# An antibody Fv against a thyroglobulin type-1 domain

The starting design is an antibody Fv with no reliably modelled position on its target, a thyroglobulin type-1 domain-containing protein from Clupeocephala. All structures and binding effects described here are computed predictions, not measurements.

Target sequence: LTPNCEESKTSVTTGHPILGAYIPQCDAHGQYKTQQCHGSTGHCWCVDSTGQERAGTRTAPGTSSVDCDKPGEKVD

Starting design: VH: QVQLVQSGAEVKKPGASVKVSCKASGYDFTIGYISWVRQAPGQGIEWMGWIQPNQDVTNYAQKVQGRVTMTTDRSTSTAYMDLRSLRSDDTAVYYCARLGPDEDDEDGYFFGIFVWGQGTTVTVSS VL: DVVMTQSPLSLPVTLGQPASISCRSSQSDLSPLLENYLNWFQQRPGQSPRRLIYKASNRASGVPDRFSGSGSGTDFTLKISRVEAEDVGFYYCMQTLQSPLTFGGGTKVEIK

A model of the two together, with the target as the first chain:
Amino acid sequence: LTPNCEESKTSVTTGHPILGAYIPQCDAHGQYKTQQCHGSTGHCWCVDSTGQERAGTRTAPGTSSVDCDKPGEKVD
Amino acid sequence: QVQLVQSGAEVKKPGASVKVSCKASGYDFTIGYISWVRQAPGQGIEWMGWIQPNQDVTNYAQKVQGRVTMTTDRSTSTAYMDLRSLRSDDTAVYYCARLGPDEDDEDGYFFGIFVWGQGTTVTVSS
Amino acid sequence: DVVMTQSPLSLPVTLGQPASISCRSSQSDLSPLLENYLNWFQQRPGQSPRRLIYKASNRASGVPDRFSGSGSGTDFTLKISRVEAEDVGFYYCMQTLQSPLTFGGGTKVEIK
Repeated sequence: LTPNCEESKTSVTTGHPILGAYIPQCDAHGQYKTQQCHGSTGHCWCVDSTGQERAGTRTAPGTSSVDCDKPGEKVD
Repeated sequence: QVQLVQSGAEVKKPGASVKVSCKASGYDFTIGYISWVRQAPGQGIEWMGWIQPNQDVTNYAQKVQGRVTMTTDRSTSTAYMDLRSLRSDDTAVYYCARLGPDEDDEDGYFFGIFVWGQGTTVTVSS
Repeated sequence: DVVMTQSPLSLPVTLGQPASISCRSSQSDLSPLLENYLNWFQQRPGQSPRRLIYKASNRASGVPDRFSGSGSGTDFTLKISRVEAEDVGFYYCMQTLQSPLTFGGGTKVEIK
């Protein structure tokens, strides 16, 4: 069983990467970290174990992010 | 105001290493990239690599691959470029530059170099 | 690698006259996107570079309107409508579309 996070990260970061692409953040076991950020734009959001965004959690650059370890937490 | 302030000039002998620092201020250091370039005396500008401070993902120019390490310290908003096994043809002015979302761009999507550090002269001589 | 070729390498200009600098990229499948990642920098003697033009034609904040950029595909141009003494220095085009990031060889603008 191979988590998608490391595969996704590898596909974006090898070869001739295009600047500005989202780079998945993986933990030490290769799974998606519960918070994901777009390192190029500054947006952050919460994800499930498959990397799917939890609705209502995306935050703009310069704003406080949602606590992704609290179930159901959303941005106003 | 976005600012990049680099460490001072260095004189090194062949075979040594140099580590140049680049302290950023005026923006969220974790957004975008820090790019390093160099300019040998009387020459054009050569790209060395970039680092994305959010994840410490790096991409190095082939010419320096294996001799360069780029790192960051997010607690001090500082990027570092460590160049090892110096040769006389590494003599150059080294610049850091912010490669990130363009605050002047109405759409906010363009990724270019907006701000340059003041440069760090590294001289490698026997 | 996207190779950027500038011409001329040296451009002596009379004060008050126009100057034009060409930047040409090597062909690739991504060349139609290049204008969105095409930068022009000015480097005055003894100084670090500063941004003049981004996305091929947009002036950066604080850049005088005598500077303009144009082009698409693989061919780009920087124009200075009336050269002033402070415009002396080197000019570089650069692409940030993909790694490795590449610069043109530079054009030295000087007053004759």

Numbering is sequential along each chain. Binder residues are labelled VH or VL, and all others belong to the target. Each step modifies the baseline, the best design so far, and is compared with it.

## CDR-L3 and the other binding loops

The first step replaces VL Ser99 with Gly and VL Pro100 with Leu, both in CDR-L3 and without established contacts. Predicted affinity is essentially unchanged, and neither is kept. The glycine only grazes Pro17 and Leu19, while the leucine finds no lasting partner.

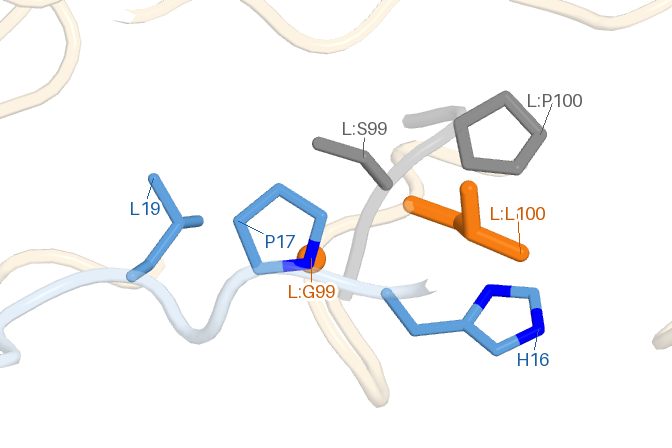
VL Ser99 to Gly and VL Pro100 to Leu near His16, Pro17 and Leu19, with old side chains gray, new ones orange and target residues blue, as in all close-ups. In every panel, a dashed line is a polar contact in that particular model; the text goes by what most predictions agree on, which may be fewer bonds.

Next comes VH Gly32 to Ser, at a CDR-H1 position whose contacts are likewise undefined. The modelled interface deteriorates, so the glycine stays. Placement remains uncertain, leaving no contacts to explain the loss.

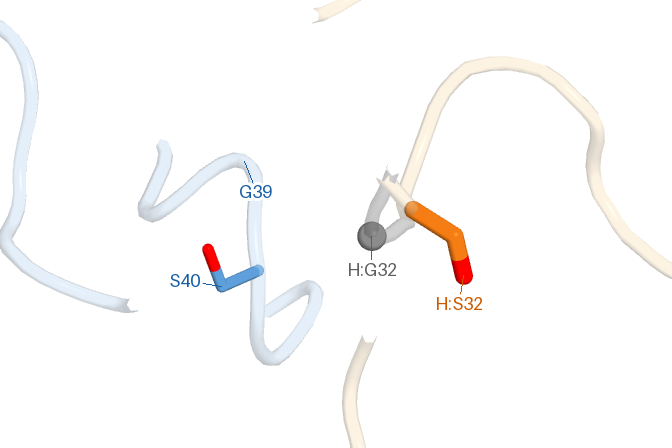
VH Gly32 to Ser, with Gly39 and Ser40.

VL Ser99 to Pro removes a backbone NH and restricts CDR-L3. Expected affinity hardly moves, and the baseline stands. The Fv still has no dependable orientation.

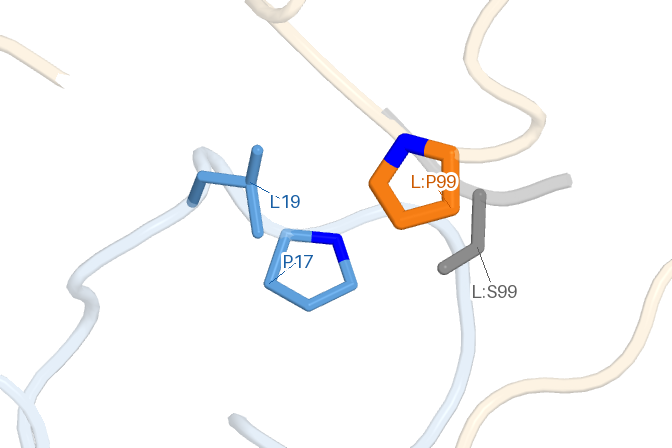
VL Ser99 to Pro, with Pro17 and Leu19.

VH Phe111 to Leu in CDR-H3 is paired with VL Asp29 to Leu in CDR-L1, again without known prior contacts. The prediction is about level, and both are dropped. VH Leu111 rests against Leu19 and Gly20, whereas VL Leu29 makes no consistent contact.

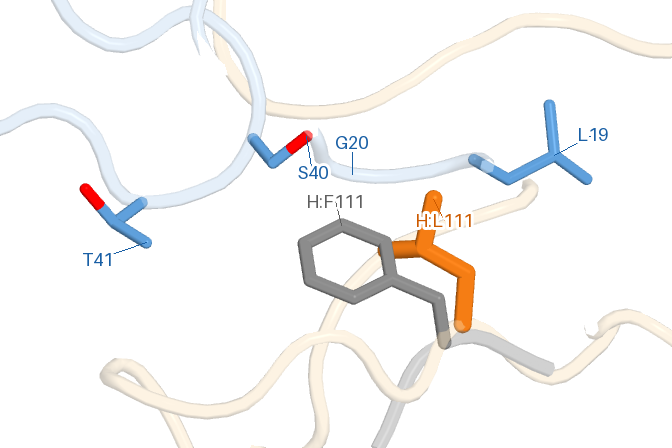
VH Phe111 to Leu, with Leu19, Gly20, Ser40 and Thr41.

The following step combines VH Ile31 to Tyr in CDR-H1 with VH Gln52 to Asn in CDR-H2. The pair is expected to reduce affinity and is discarded. With the complex poorly defined before and after, the cause is unclear.

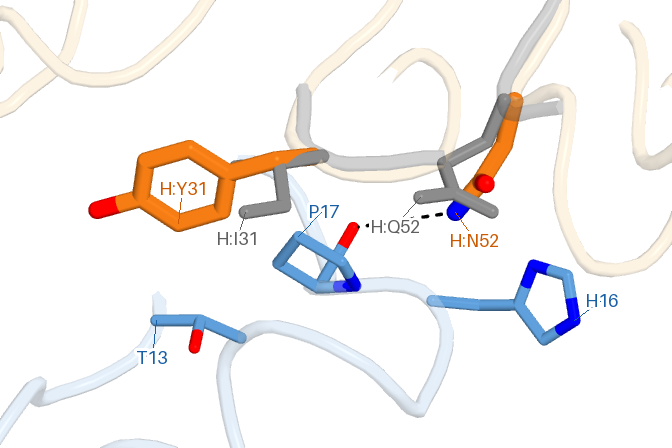
VH Ile31 to Tyr and VH Gln52 to Asn near Thr13, His16 and Pro17, with the old binder superimposed on the new pose.

## CDR-H2 and the surface from Pro17 to Ser40

VH Asn54 to Phe exchanges a small polar CDR-H2 residue, with no assigned partner, for an aromatic one. The modelled interface improves, and this design becomes the baseline. The Fv now has a defined pose, with the ring against Gln25, Cys37 and Gly39. Glycine leaves the target backbone exposed, and a flat ring covering it probably provides an anchor.

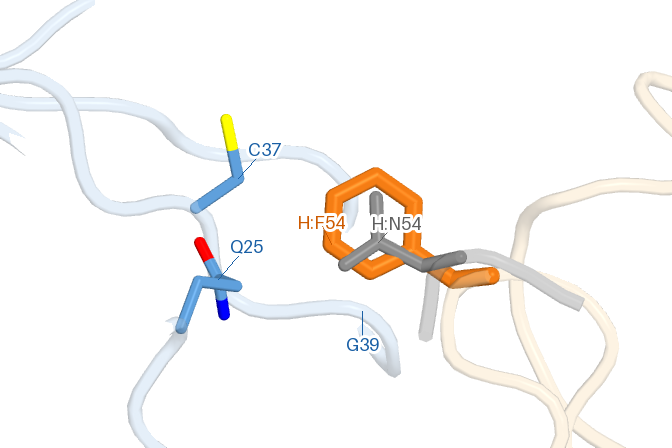
VH Asn54 to Phe, with Gln25, Cys37 and Gly39.

VH Phe111 to Leu returns alongside VL Ser99 to Val. In this baseline, the phenylalanine covers Leu19, Gly20 and Ser40, and the serine lies against Pro17 with a hydrogen bond between their backbones. Predicted affinity falls, and both are rejected. The leucine keeps the same partners, but the valine trades Pro17 for a backbone hydrogen bond to His16. VH Trp50 also loses Pro17, and VL Gln98 loses its bond to the His16 backbone. Loosening around Pro17 may be responsible, though neither replacement is isolated.

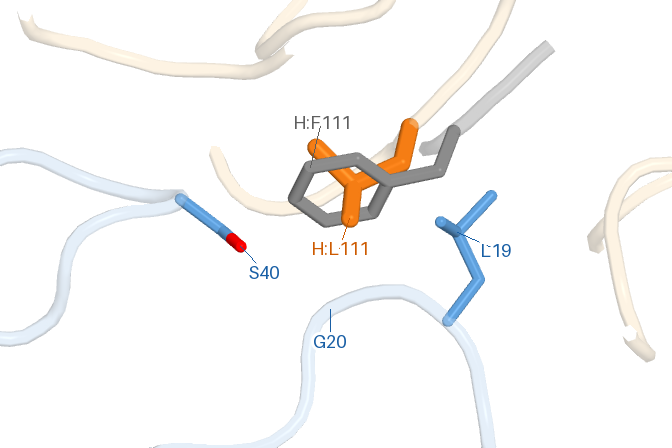
VH Phe111 to Leu, with Leu19, Gly20 and Ser40.

VH Tyr33 to Trp is tested with VL Thr96 to Gly. The CDR-H1 tyrosine contacts Leu19 and hydrogen-bonds to Ser40 and the Gly20 backbone, while the CDR-L3 threonine only brushes Leu19. The modelled interface holds steady, and neither is adopted. Tryptophan keeps the Ser40 bond and lies against Gly20 and Ile23, while the glycine remains marginal. This wider packing may offset the lost bond to Gly20.

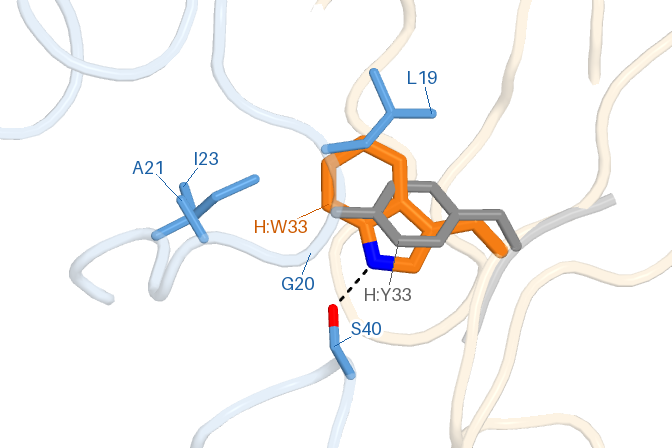
VH Tyr33 to Trp, with Leu19, Gly20, Ala21, Ile23 and Ser40.

VH Gln52 to Glu accompanies VH Tyr109 to Gln. The glutamine skims Ile23, Gly39 and Ser40, and the CDR-H3 tyrosine has no stable contact. Together the replacements are expected to enhance affinity, and both are carried forward. VH Glu52 settles against Gly39, while VH Gln109 stays unengaged. VH Gln55 gains a hydrogen bond to Lys9 and loses its packing with Ile23, and VH Tyr33 gives up its Ser40 bond. A better-seated CDR-H2 is a plausible explanation, but the credit cannot be divided.

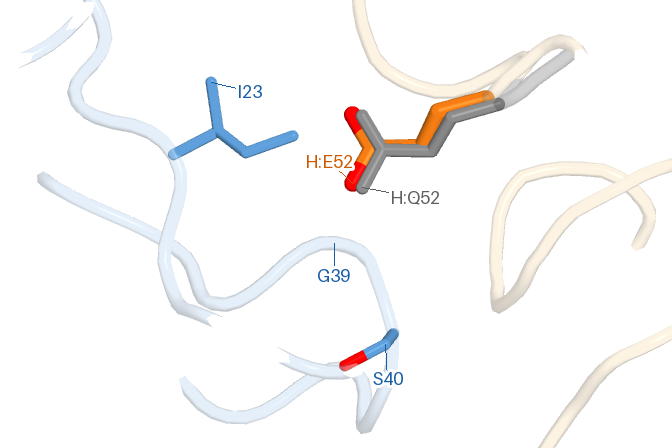
VH Gln52 to Glu, with Ile23, Gly39 and Ser40.

## CDR-H2 and CDR-L3 contacts

VH Asn59 to Gln lengthens a CDR-H2 side chain that lies against Pro17. The modelled interface deteriorates, so asparagine stays. Glutamine retains Pro17 and adds a hydrogen bond to the Gly15 backbone, but VH Trp50 loses Pro17. An exposed hydrogen bond may gain little because it competes with water.

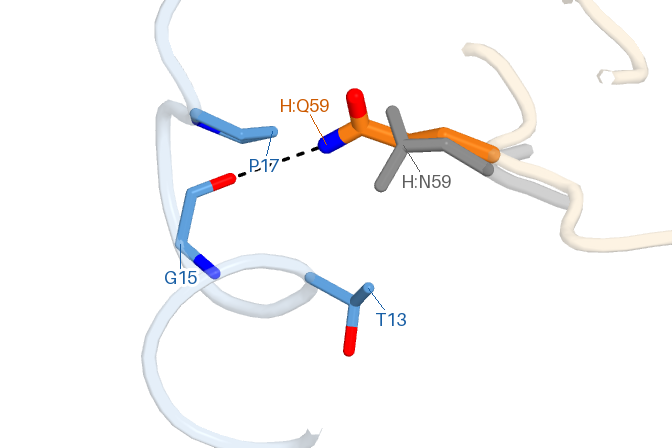
VH Asn59 to Gln, with Thr13, Gly15 and Pro17.

VH Val57 to Thr is combined with VL Ser99 to Met. The CDR-H2 valine contacts Thr13 and Ile23, while the serine sits against Pro17 and bonds through its backbone to His16 and Pro17. Predicted affinity drops sharply, and the pair is discarded. The Fv no longer has a reliable pose. A hydroxyl in a nonpolar contact, a long side chain crowding Pro17, or both could be the cause.

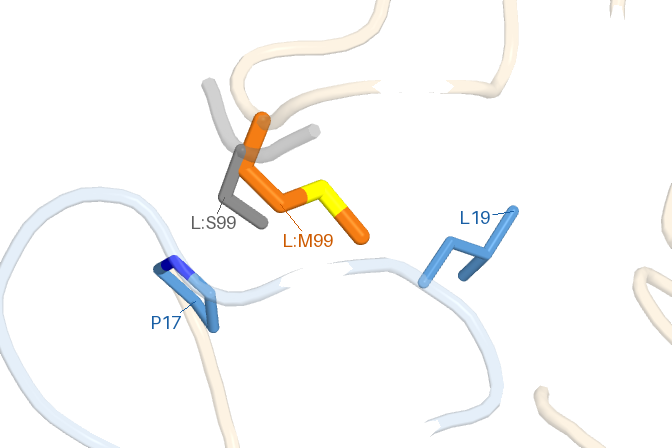
VL Ser99 to Met, with Pro17 and Leu19.

The next replacements are VH Phe54 to Leu, at the Gln25, Cys37 and Gly39 patch, and VL Gln98 to Met, against His16 and Ile18. They are expected to reduce affinity and are not kept. Leucine scarcely reaches the patch, methionine retains only His16, and VH Glu52 slips off Gly39. Hydrophobicity alone seems a poor substitute for the ring's broad face, although the VL replacement may contribute.

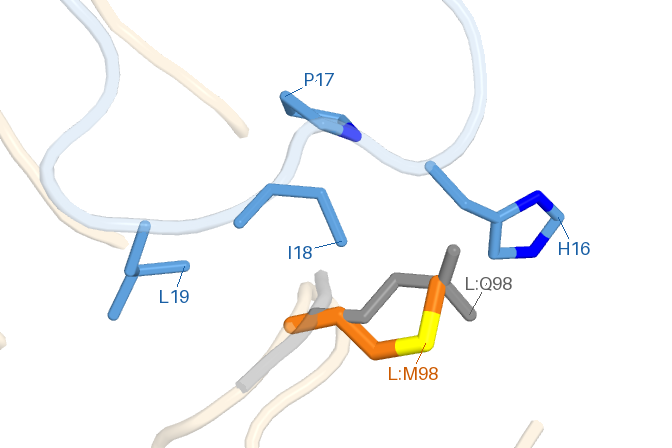
VL Gln98 to Met, with His16, Pro17, Ile18 and Leu19.

## CDR-H1 and its neighbours

VH Tyr33 to Glu removes a ring that lies against Gly20 and hydrogen-bonds to its backbone. The modelled interface worsens, and tyrosine is retained. Glutamate bonds to Ser40 but leaves Gly20, while VH Trp50 and VH Val57 lose Pro17 and Thr13, respectively. A carboxylate cannot donate hydrogen bonds to backbone carbonyls, and it may also be repelled by VH Glu52.

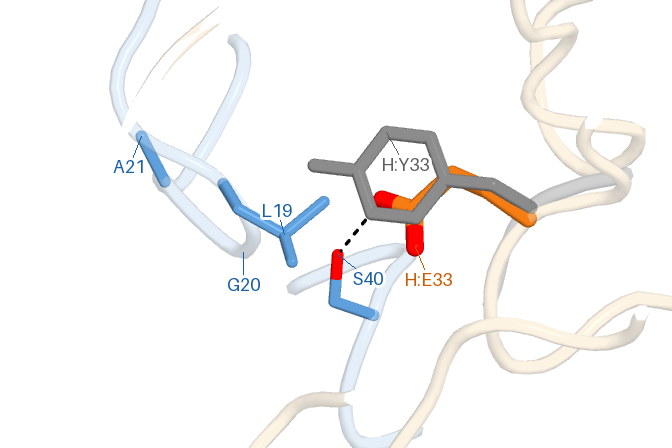
VH Tyr33 to Glu, with Leu19, Gly20, Ala21 and Ser40.

VH Tyr33 to His and VL Ser99 to Asp alter the Gly20 contact and the His16 and Pro17 contacts together. Expected affinity is much the same, leaving the baseline in place. Histidine nestles against Leu19 and Ser40, but aspartate hardly meets Pro17. Hydrogen bonds from VH Gln55 to Lys9 and VL Leu97 to Leu19 also disappear. The contacts do not explain why these losses are tolerated.

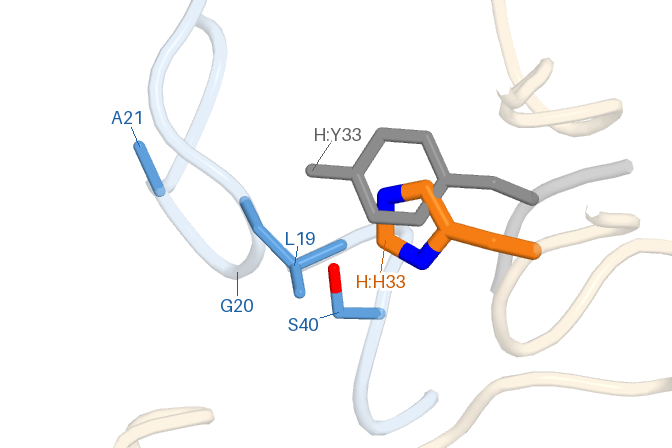
VH Tyr33 to His, with Leu19, Gly20, Ala21 and Ser40.

VH Tyr33 to Lys, again at the Gly20 contact, comes with VH Pro101 to His, at a CDR-H3 position that just reaches Ser40 and Thr41. The modelled interface improves, and both enter the baseline. Lysine hydrogen-bonds to Ser40 and the Leu19 backbone, histidine leans on Thr41, and VL Leu97 gains Ile18. The flexible amine may suit these oxygen acceptors, but either replacement could drive the gain. VH Trp50 loses Pro17 here too, so that contact appears dispensable.

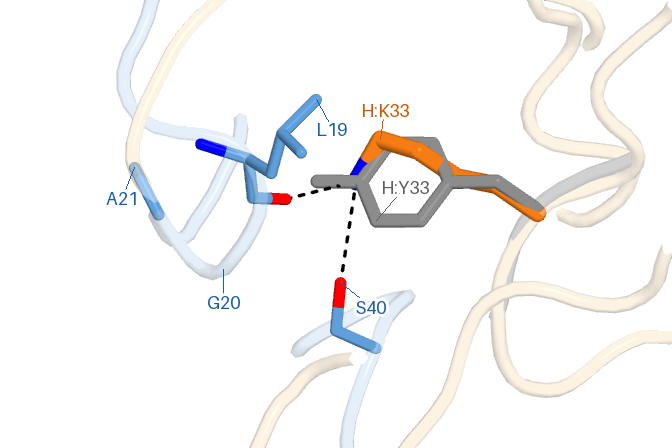
VH Tyr33 to Lys, with Leu19, Gly20, Ala21 and Ser40.

## The rim around Pro17

VH Asn59 to Gln is revisited with VH Phe110 to Tyr. The asparagine now only grazes Thr13 and Pro17, and the CDR-H3 phenylalanine has no persistent partner. Predicted affinity shows no clear change, and neither is retained. Glutamine again meets Pro17 and bonds to the Gly15 backbone, while tyrosine remains unengaged. VL Gln98 exchanges its packing against His16 and Ile18 for a bond to the His16 backbone, so gains and losses may cancel.

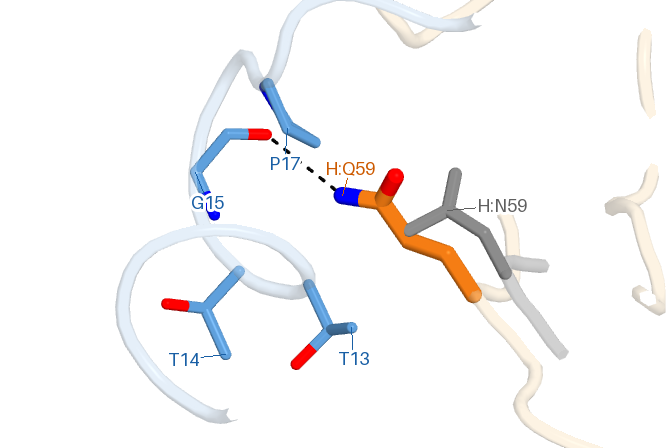
VH Asn59 to Gln, with Thr13, Thr14, Gly15 and Pro17.

VH Asn59 to Val and VL Ser99 to Thr change the residue grazing Thr13 and Pro17 and the one whose backbone bonds to Pro17. The combination is expected to reduce affinity and is rejected. Both new residues contact Pro17, and threonine adds hydrogen bonds to His16 and the Pro17 backbone. However, VL Asp1 loses its backbone bond to His16, and VL Gln98 loses its packing there. Branched side chains may disturb this rim despite the added contacts.

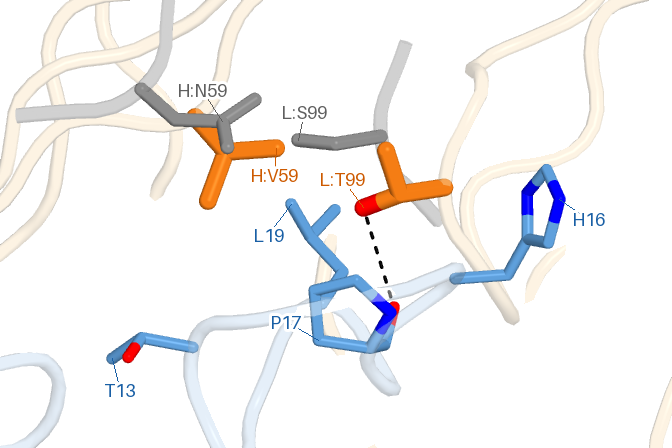
VL Ser99 to Thr and VH Asn59 to Val, with Thr13, His16, Pro17 and Leu19.

## The complete interface

The best design carries five replacements, all in VH: Tyr33 to Lys, Gln52 to Glu, Asn54 to Phe, Pro101 to His and Tyr109 to Gln. Its predicted affinity is far better than that of the starting design, although the modelled interface is only moderately certain.

Final design: VH: QVQLVQSGAEVKKPGASVKVSCKASGYDFTIGKISWVRQAPGQGIEWMGWIEPFQDVTNYAQKVQGRVTMTTDRSTSTAYMDLRSLRSDDTAVYYCARLGHDEDDEDGQFFGIFVWGQGTTVTVSS VL: DVVMTQSPLSLPVTLGQPASISCRSSQSDLSPLLENYLNWFQQRPGQSPRRLIYKASNRASGVPDRFSGSGSGTDFTLKISRVEAEDVGFYYCMQTLQSPLTFGGGTKVEIK

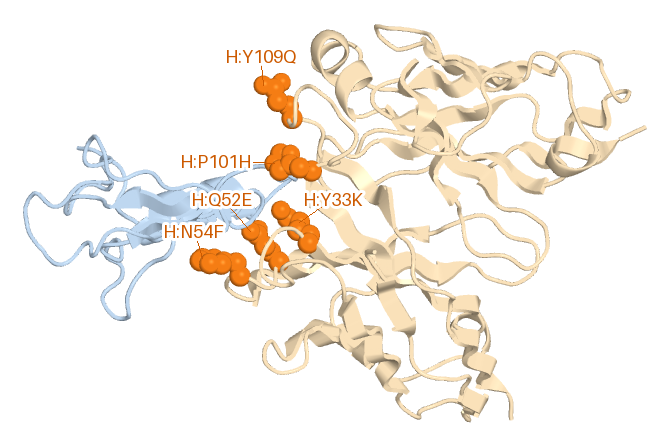
The final complex, with the target pale blue, the binder pale orange and side chains that differ from the start as orange spheres.

The predictions favor an aromatic ring at VH 54 over Gln25, Cys37 and Gly39, the only gain traced to a single replacement. Beside it, they favor VH Glu52 at Gly39 and the Ser40 backbone, and polar VH Gln55 reaching Lys9 and the backbone of Ile23 and Pro24. A hydrogen-bond donor suits VH 33, with lysine accompanied by VH His101 against Thr41 doing best.

Leu19 is covered by nonpolar side chains from VH Trp50, VH Phe111 and VL Leu101, and Ile23 by VH Val57. VH Gly32, VL Leu97 and VL Ser99 pair their backbones with Gly39, Leu19 and Pro17, respectively.

The predictions argue against glutamate at VH 33 and serine at VH 32, and show no benefit from replacing VH Asn59. On evidence from paired replacements only, they also discourage leucine at VH 54, threonine at VH 57, and valine, threonine or methionine at VL 99.